# Antibody Fv mutants against a DUF86 protein

The target is a DUF86 domain-containing protein from Chloroflexota: MRNDEVLLLDVLIAARRILEFVGKLDFAAFEHDEKTKSAVIREIQVIGEASRLLSSQAKENHSAVDWAAMAGMRNRVIHEYFNIDVDIVWDVIQNDIPALAAHLSTLLPASDEE

The starting Fv, numbered sequentially along each chain (H: heavy, L: light; target residues carry no prefix), is: VH: QVQLQESGPGLVKPSETLSLTCTVSGFSISDHAWHWVRQAPGKGLEWLGVIWGSRWISYNTPFTSRLTISVDTSKNQFSLKLSSVTAADTAVYYCARVENGPLAHWGQGTLVTVSS VL: EIVLTQSPDFQSVTPKEKVTITCRASQSLSIYLHWYQQKPDQSPKLLINHVSKSASGIPSRFSGSGSGTDFTLTINSLEAEDAATYYCQQGLSDKRTFGQGTKLEIK

Modelled complex:
């Protein structure tokens, strides 16, 4: 059975992967990069599933996060006919993902050797 | 080097709004989590709130109706507004930055007195 | 709200003594407990993070221990400059809370 600490780590790892995948791309480059868009959507789905599975206590401990919005994020970025809404995905990458990663980084102590 | 500096009026009249600004150097304000903490004279530390990445905010529960934290990325500043102040809001106000969990960087603090 | 209760509230101490300050949490904190030192008229200074990890530049006489709900800050051989107020703080919740503080004074 997964517990809340593992789920929060899954969210953090997925958020960091999104930032890594996008790297230095601007919007125009991202818009035309089908491989990167697919990778980002996969990690958004990971965030959504982990968010849905979190206990009420974990959500209370992290009440600044809109966990309902995170759980429904895939539906925000994919609309009719399975089209990716690139503008919404880009907004999520630029604004929500960095904040989520910064918040959840408090779960990791400083590494002495890494 | 990271520096945080609080600024604002040192005297505020009861029922008015206390307004403070923290100016940050050394880091972009939108990349981090930023906190306000206060300390009434002779009392302990009281956490007020935090803003993450210019977007997500959490307030200490008693302050939810009176407290606003905001960011001005163009000036690399974040701000605190506390409305309807009373003498109980007299305190030294600190801004602080999280680093890997704890509040690792603190401003020098600014005393705000609420008096007629 | 996660409540942190420190003991003692105040202690008058002699240099070279071993000093122990405790912090008890109203719920398990895992490793998300931090200690700060505040000297008169100064900002708080990070002392120990994540229960037992010393912040940069902190003298080795300061150590932290504990787990779950019970945590301890130890000063193994008190120096006069250690006269200060000490606070624990939980970092488990985004709504941070501090203990009420422990004031150490030199006799």
């Amino acid at each position: 059975m997964r517990n809340d600490e593992v789920l929060l780590l899954d969210v953090l790892i997925a958020a960091r992967r999104i930032l890594e995948f996008v790297g230095k791309l601007d919007f125009a480059a991202f818009e035309h990069d089908e491989k990167t868009k697919s990778a980002v959507i996969r990690e958004i789905q990971v965030i959504g599933e982990a968010s849905r599975l979190l206990s009420s206590q974990a959500k209370e401990n992290h009440s600044a996060v809109d966990w309902a919005a995170m759980a429904g994020m895939r539906n925000r970025v994919i609309h009719e006919y399975f089209n990716i809404d690139v503008d919404i995905v880009w907004d999520v990458i630029q604004n929500d993902i960095p904040a989520l990663a910064a918040h959840l980084s408090t779960l990791l102590p400083a590494s002495d050797e890494e | 080097q990271v520096q945080l500096q609080e600024s604002g009026p040192g005297l505020v009249k009861p029922s008015e709004t206390l307004s403070l600004t923290c100016t940050v150097s050394g880091f972009s304000i939108s990349d981090h989590a930023w906190h306000w903490v206060r300390q009434a004279p002779g009392k302990g530390l009281e956490w007020l709130g935090v803003i993450w990445g210019s977007r997500w905010i959490s307030y200490n529960t008693p302050f939810t109706s009176r407290l606003t934290i905001s960011v001005d990325t163009s000036k690399n500043q974040f701000s605190l507004k506390l409305s309807s102040v009373t003498a109980a809001d007299t305190a030294v106000y600190y801004c602080a930055r999280v680093e890997n969990g704890p509040l690792a960087h603190w401003g020098q603090g600014t005393l705000v007195t609420v008096s007629s | 709200e996660i409540v942190l209760t420190q003991s003692p509230d105040f202690q008058s101490v002699t240099p070279k003594e071993k000093v122990t300050i405790t912090c008890r949490a109203s719920q398990s904190l895992s490793i998300y407990l931090h200690w700060y030192q505040q000297k008169p008229d100064q900002s708080p200074k990070l002392l120990i993070n994540h229960v037992s990890k010393s912040a940069s530049g902190i003298p080795s006489r300061f150590s932290g221990s504990g787990s779950g709900t019970d945590f301890t800050l130890t000063i193994n051989s008190l120096e006069a400059e250690d006269a200060a107020t000490y606070y624990c703080q939980q970092g488990l919740s985004d709504k941070r809370t501090f203990g009420q503080g422990t004031k150490l004074e030199i006799k």

All structures and outcomes here are computed predictions, untested by experiment.

## N to E at H:100, S to R at L:30

H:N100 rests against A110, and L:S30 grazes E5. How does a mutant with N to E at position H:100 and S to R at position L:30 compare with the starting template?

It probably underperforms the template. Its placement on the target is uncertain, so the effect of either new charge is unclear.

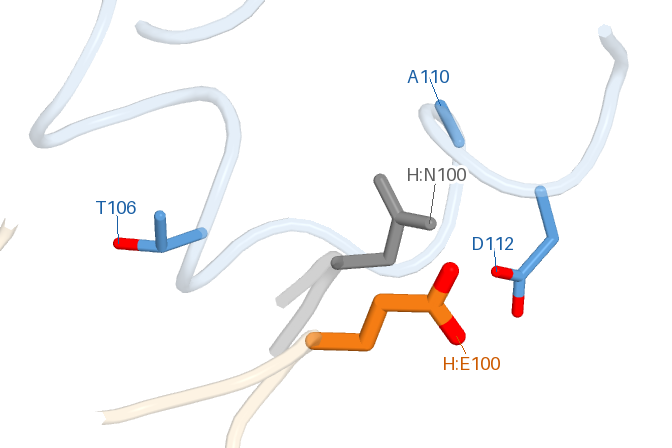
N to E at H:100 near T106, A110 and D112, with the old side chain gray, the new one orange and target residues blue. In every panel, a dashed line is a polar contact in that particular model; some don't hold up in repeat predictions, and the text doesn't count them.

## R to V at H:55, G to N at H:101

H:R55 touches N95 and forms a salt bridge with D96, while H:G101 brushes T106. Does binding weaken with R to V at position H:55 and G to N at position H:101?

No, predicted binding strengthens, and this mutant becomes the template. H:V55 has no stable contact, but H:N101 makes a backbone-to-backbone hydrogen bond with T106 and also bonds to the L107 backbone. Elsewhere, L:L92 meets N61 and L:D94 adds a hydrogen bond to S63. These gains may outweigh the lost salt bridge.

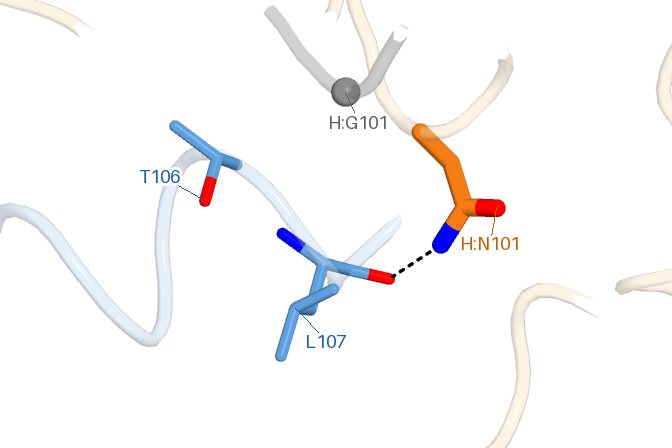
G to N at H:101, beside T106 and L107.

## W to F at H:52, D to F at L:94

H:W52 lies against A64 and H103 and hydrogen-bonds to T106. L:D94 hydrogen-bonds to N61, S63 and A64 and touches H62 and H103. Do W to F at position H:52 and D to F at position L:94 improve affinity?

No, predicted affinity drops sharply. No reliable pose emerges, but phenylalanine lacks the hydrogen-bonding groups of both old side chains, which may explain the loss.

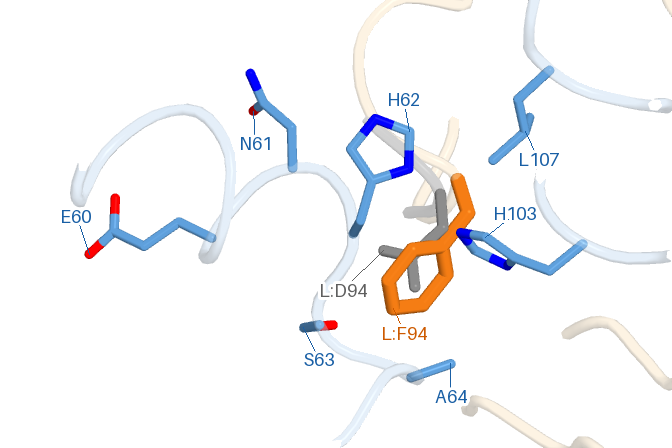
D to F at L:94, overlaid on the template's pose near N61, S63 and A64.

## W to Y at H:52, R to G at L:96

H:W52 contacts A64, H103 and T106, while L:R96 skims T106 and L107. What comes of W to Y at position H:52 with R to G at position L:96?

The mutant probably falls short of the template. Its contacts are uncertain, though two smaller side chains could leave gaps around T106.

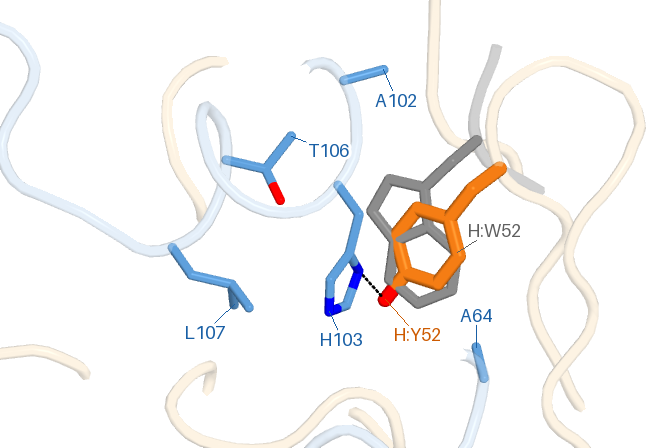
W to Y at H:52, near A64, H103 and T106.

## Y to I at L:32, L to F at L:92

L:Y32 hydrogen-bonds to E5 and leans on P109, and L:L92 touches N61. Does binding fall with Y to I at position L:32 and L to F at position L:92?

Yes, it is predicted to fall. Without a dependable pose, the loss cannot be traced to either change.

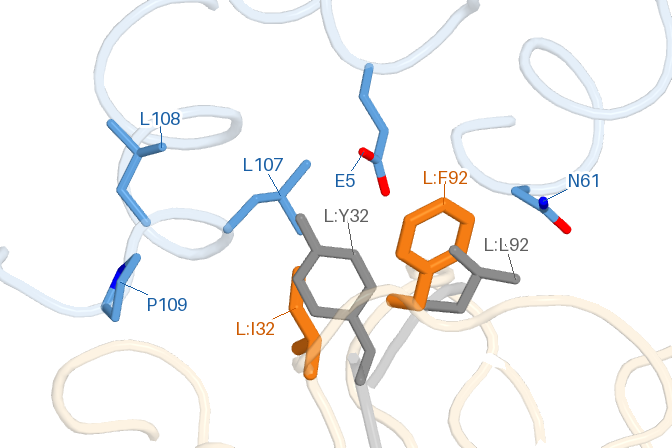
Y to I at L:32 and L to F at L:92, with E5, N61 and P109.

## S to A at H:58, L to F at L:92

H:S58 just reaches S63, and L:L92 sits against N61. Does affinity rise with S to A at position H:58 and L to F at position L:92?

No, computed affinity falls steeply, and the pose is unresolved. Both mutants with L:F92 lose ground, hinting that the ring fits poorly, though neither isolates it.

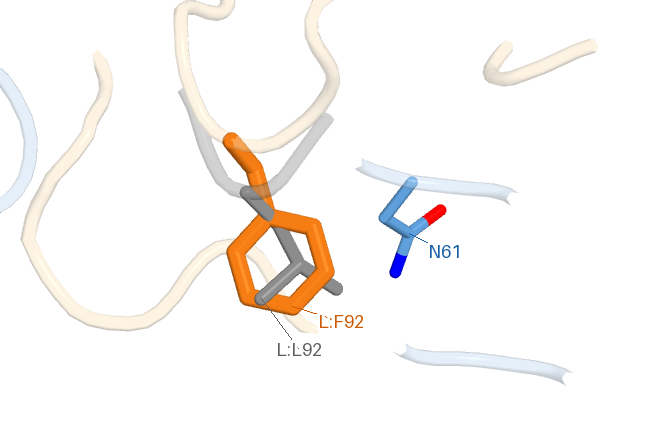
L to F at L:92, beside N61.

## L to H at L:92, D to L at L:94

L:L92 meets N61, and L:D94 grips the stretch from N61 to A64. How do L to H at position L:92 and D to L at position L:94 fare?

The mutant probably does far worse than the template. It cannot be placed reliably, but leucine, though close to aspartate in size, would forfeit any side-chain hydrogen bonds.

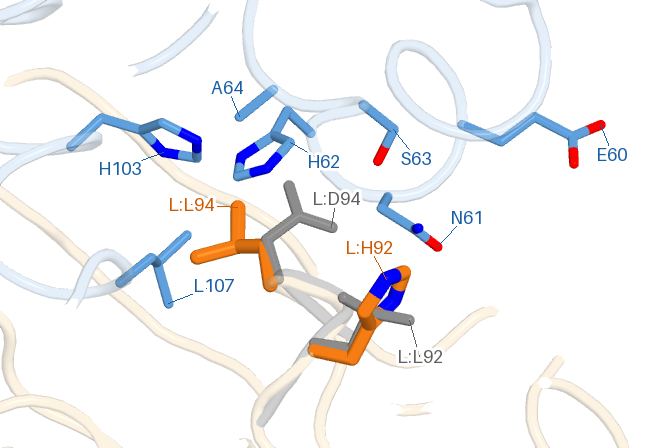
L to H at L:92 and D to L at L:94, overlaid on the template's pose near N61 through A64.

## W to M at H:56, H to M at L:50

H:W56 covers V65, A99, L100 and H103, while L:H50 has no lasting contact. Does binding decline with W to M at position H:56 and H to M at position L:50?

No, modelled binding rises, and both changes enter the template. H:M56 keeps V65, A99 and H103 and trades L100 for A64, while L:M50 grazes P109. Flexible methionine may suit the largely nonpolar patch around A99, but either change could be responsible.

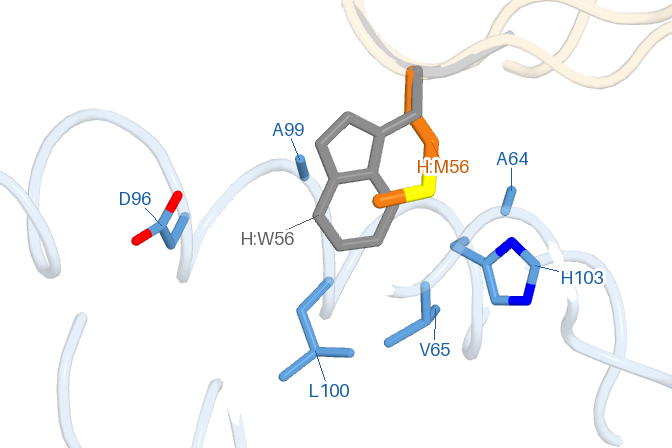
W to M at H:56, among A64, V65, A99, L100 and H103.

## K to Y at L:53, D to N at L:94

L:K53 makes no consistent contact, whereas L:D94 bonds to N61, S63 and A64. Do K to Y at position L:53 and D to N at position L:94 raise affinity?

No, expected affinity is much lower, with no trustworthy pose. Asparagine keeps aspartate's shape but loses its charge and one acceptor oxygen, suggesting that the carboxylate matters.

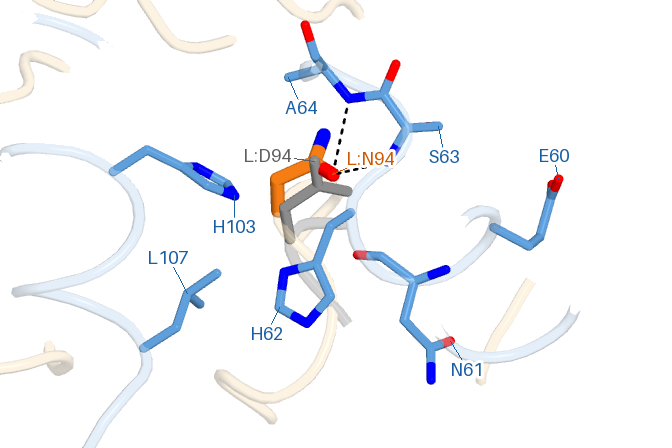
D to N at L:94, near H62, S63, A64 and H103.

## S to I at H:58, D to M at L:94

H:S58 lightly touches S63 and A64, both hydrogen-bond partners of L:D94. What is the effect of S to I at position H:58 with D to M at position L:94?

The mutant probably trails the template by a wide margin. Its geometry is uncertain, but two nonpolar side chains could leave this loop's polar groups unpaired.

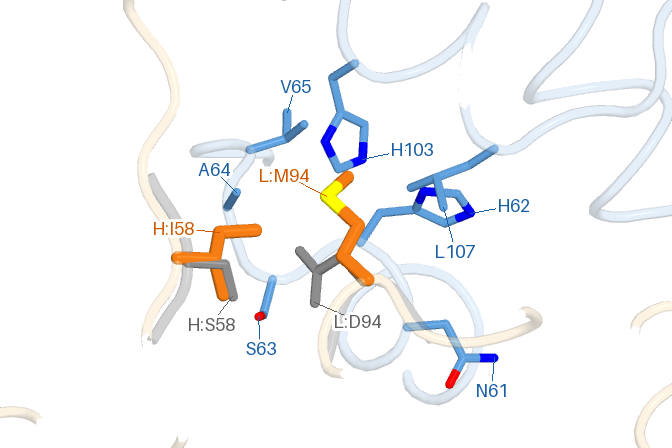
S to I at H:58 and D to M at L:94, overlaid on the template's pose near S63 and A64.

## N to P at H:100, D to Y at L:94

H:N100 brushes T106, L108 and A110, and L:D94 holds the S63 loop. Does binding suffer with N to P at position H:100 and D to Y at position L:94?

Yes, predicted binding drops greatly, and no clear pose appears. Tyrosine may crowd the target loop, while proline could distort the binder's CDR-H3.

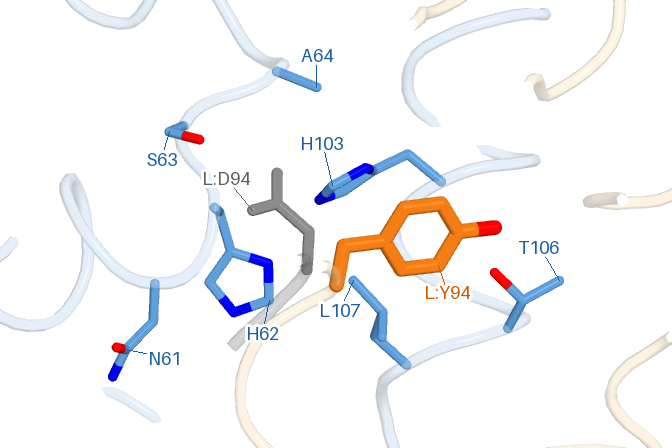
D to Y at L:94, overlaid on the template's pose near H62, S63 and H103.

## M to Y at H:56, S to Q at L:93

H:M56 contacts A64, V65, A99 and H103, and L:S93 touches N61. Is affinity higher with M to Y at position H:56 and S to Q at position L:93?

No, predicted affinity is about level, so the template stays. H:Y56 swaps A64 for L100, and L:Q93 adds a hydrogen bond to N61. T106 gains contacts with H:V98 and H:N101 but loses packing against H:W52, and L:Q27 loses a hydrogen bond to Q57. Gains and losses plausibly cancel.

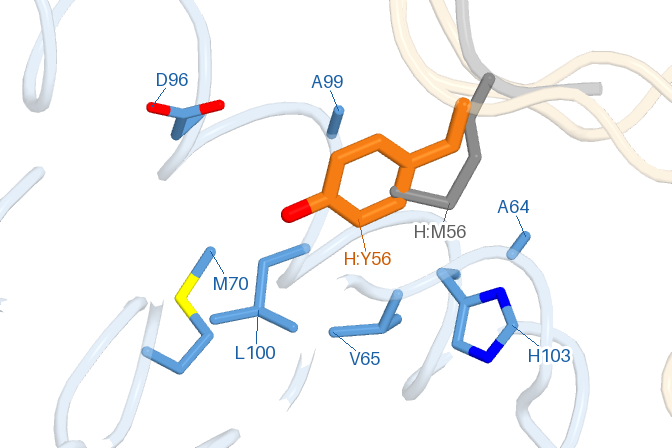
M to Y at H:56, near V65, A99, L100 and H103.

## Y to M at L:32, R to F at L:96

L:Y32 bonds to E5 and rests on P109, while L:R96 only skims T106 and L107. How does a mutant with Y to M at position L:32 and R to F at position L:96 compare?

It probably outperforms the template, and replaces it. L:M32 keeps P109 without the E5 bond, and L:F96 settles against L107, although H:W52 loses its packing against T106. Replacing a charge with a nonpolar ring beside leucine may help, but neither change is tested alone.

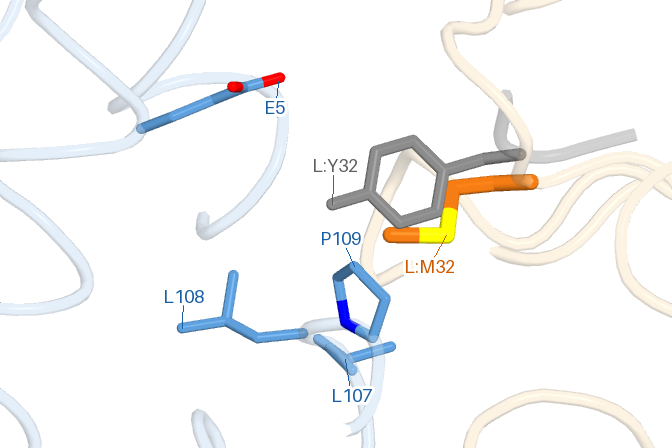
Y to M at L:32, with E5 and P109.

## A to E at H:33, D to Q at L:94

H:A33 sits against T106, and L:D94 engages N61 through A64 and H103. Does binding go down with A to E at position H:33 and D to Q at position L:94?

Yes, computed binding is far weaker, and the pose is in doubt. Glutamate may crowd T106, while glutamine, longer than aspartate and neutral, may miss the loop's hydrogen bonds.

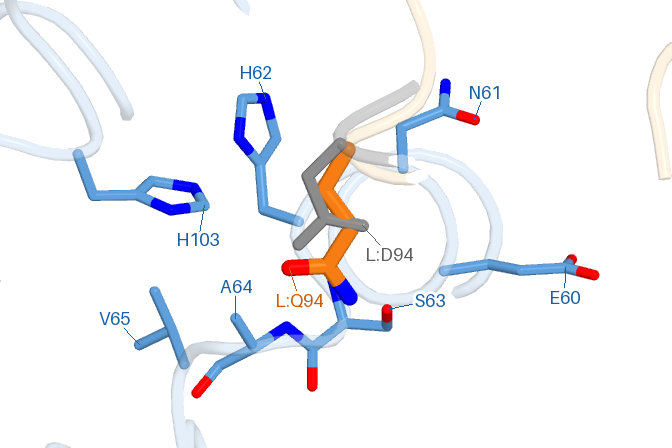
D to Q at L:94, overlaid on the template's pose near N61, S63 and A64.

## S to W at H:58, Q to H at L:27

H:S58 grazes S63 and A64, and L:Q27 just reaches Q57. Do S to W at position H:58 and Q to H at position L:27 improve affinity?

No, predicted affinity drops heavily. H:W58 presses on A64, L:H27 still grazes Q57, and H:V55 gains A99. Packing is lost between H:W52 and L107 and between L:D94 and S63. The bulky ring may disturb its neighbours, though these modest shifts hardly explain so large a loss.

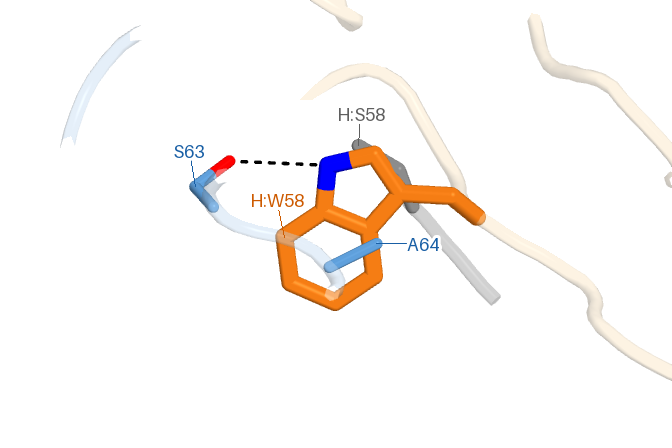
S to W at H:58, beside S63 and A64.

## What does this target want from a binder?

The best design carries H:V55, H:M56, H:N101, L:M32, L:M50 and L:F96: VH: QVQLQESGPGLVKPSETLSLTCTVSGFSISDHAWHWVRQAPGKGLEWLGVIWGSVMISYNTPFTSRLTISVDTSKNQFSLKLSSVTAADTAVYYCARVENNPLAHWGQGTLVTVSS VL: EIVLTQSPDFQSVTPKEKVTITCRASQSLSIMLHWYQQKPDQSPKLLINMVSKSASGIPSRFSGSGSGTDFTLTINSLEAEDAATYYCQQGLSDKFTFGQGTKLEIK

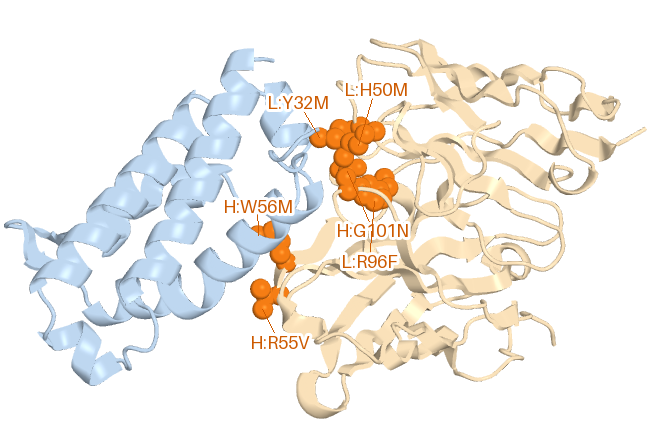
The final complex, with the target pale blue, the binder pale orange and side chains that differ from the start as orange spheres.

This design is predicted to be far better than the start, with moderate confidence in its interface. Because the changes come in pairs, preferences at single positions are inferences.

Above all, the predictions favor aspartate at L:94, hydrogen-bonded to the stretch from N61 to A64. Every mutant replacing it fares far worse, even with asparagine. Along the helix from A99 to L107, they favor tryptophan at H:52 for packing and a hydrogen bond, asparagine at H:101 for bonds to the backbone, and phenylalanine at L:96 against L107. Methionine suits H:56, where tyrosine also seems tolerated, and L:32, beside P109. The salt bridge to D96 and the hydrogen bond to E5 appear dispensable.

The predictions also favor keeping H:S58 and H:A33, both small, along with H:N100. They weigh against smaller rings at H:52, rings at L:92, isoleucine at L:32 and glycine at L:96.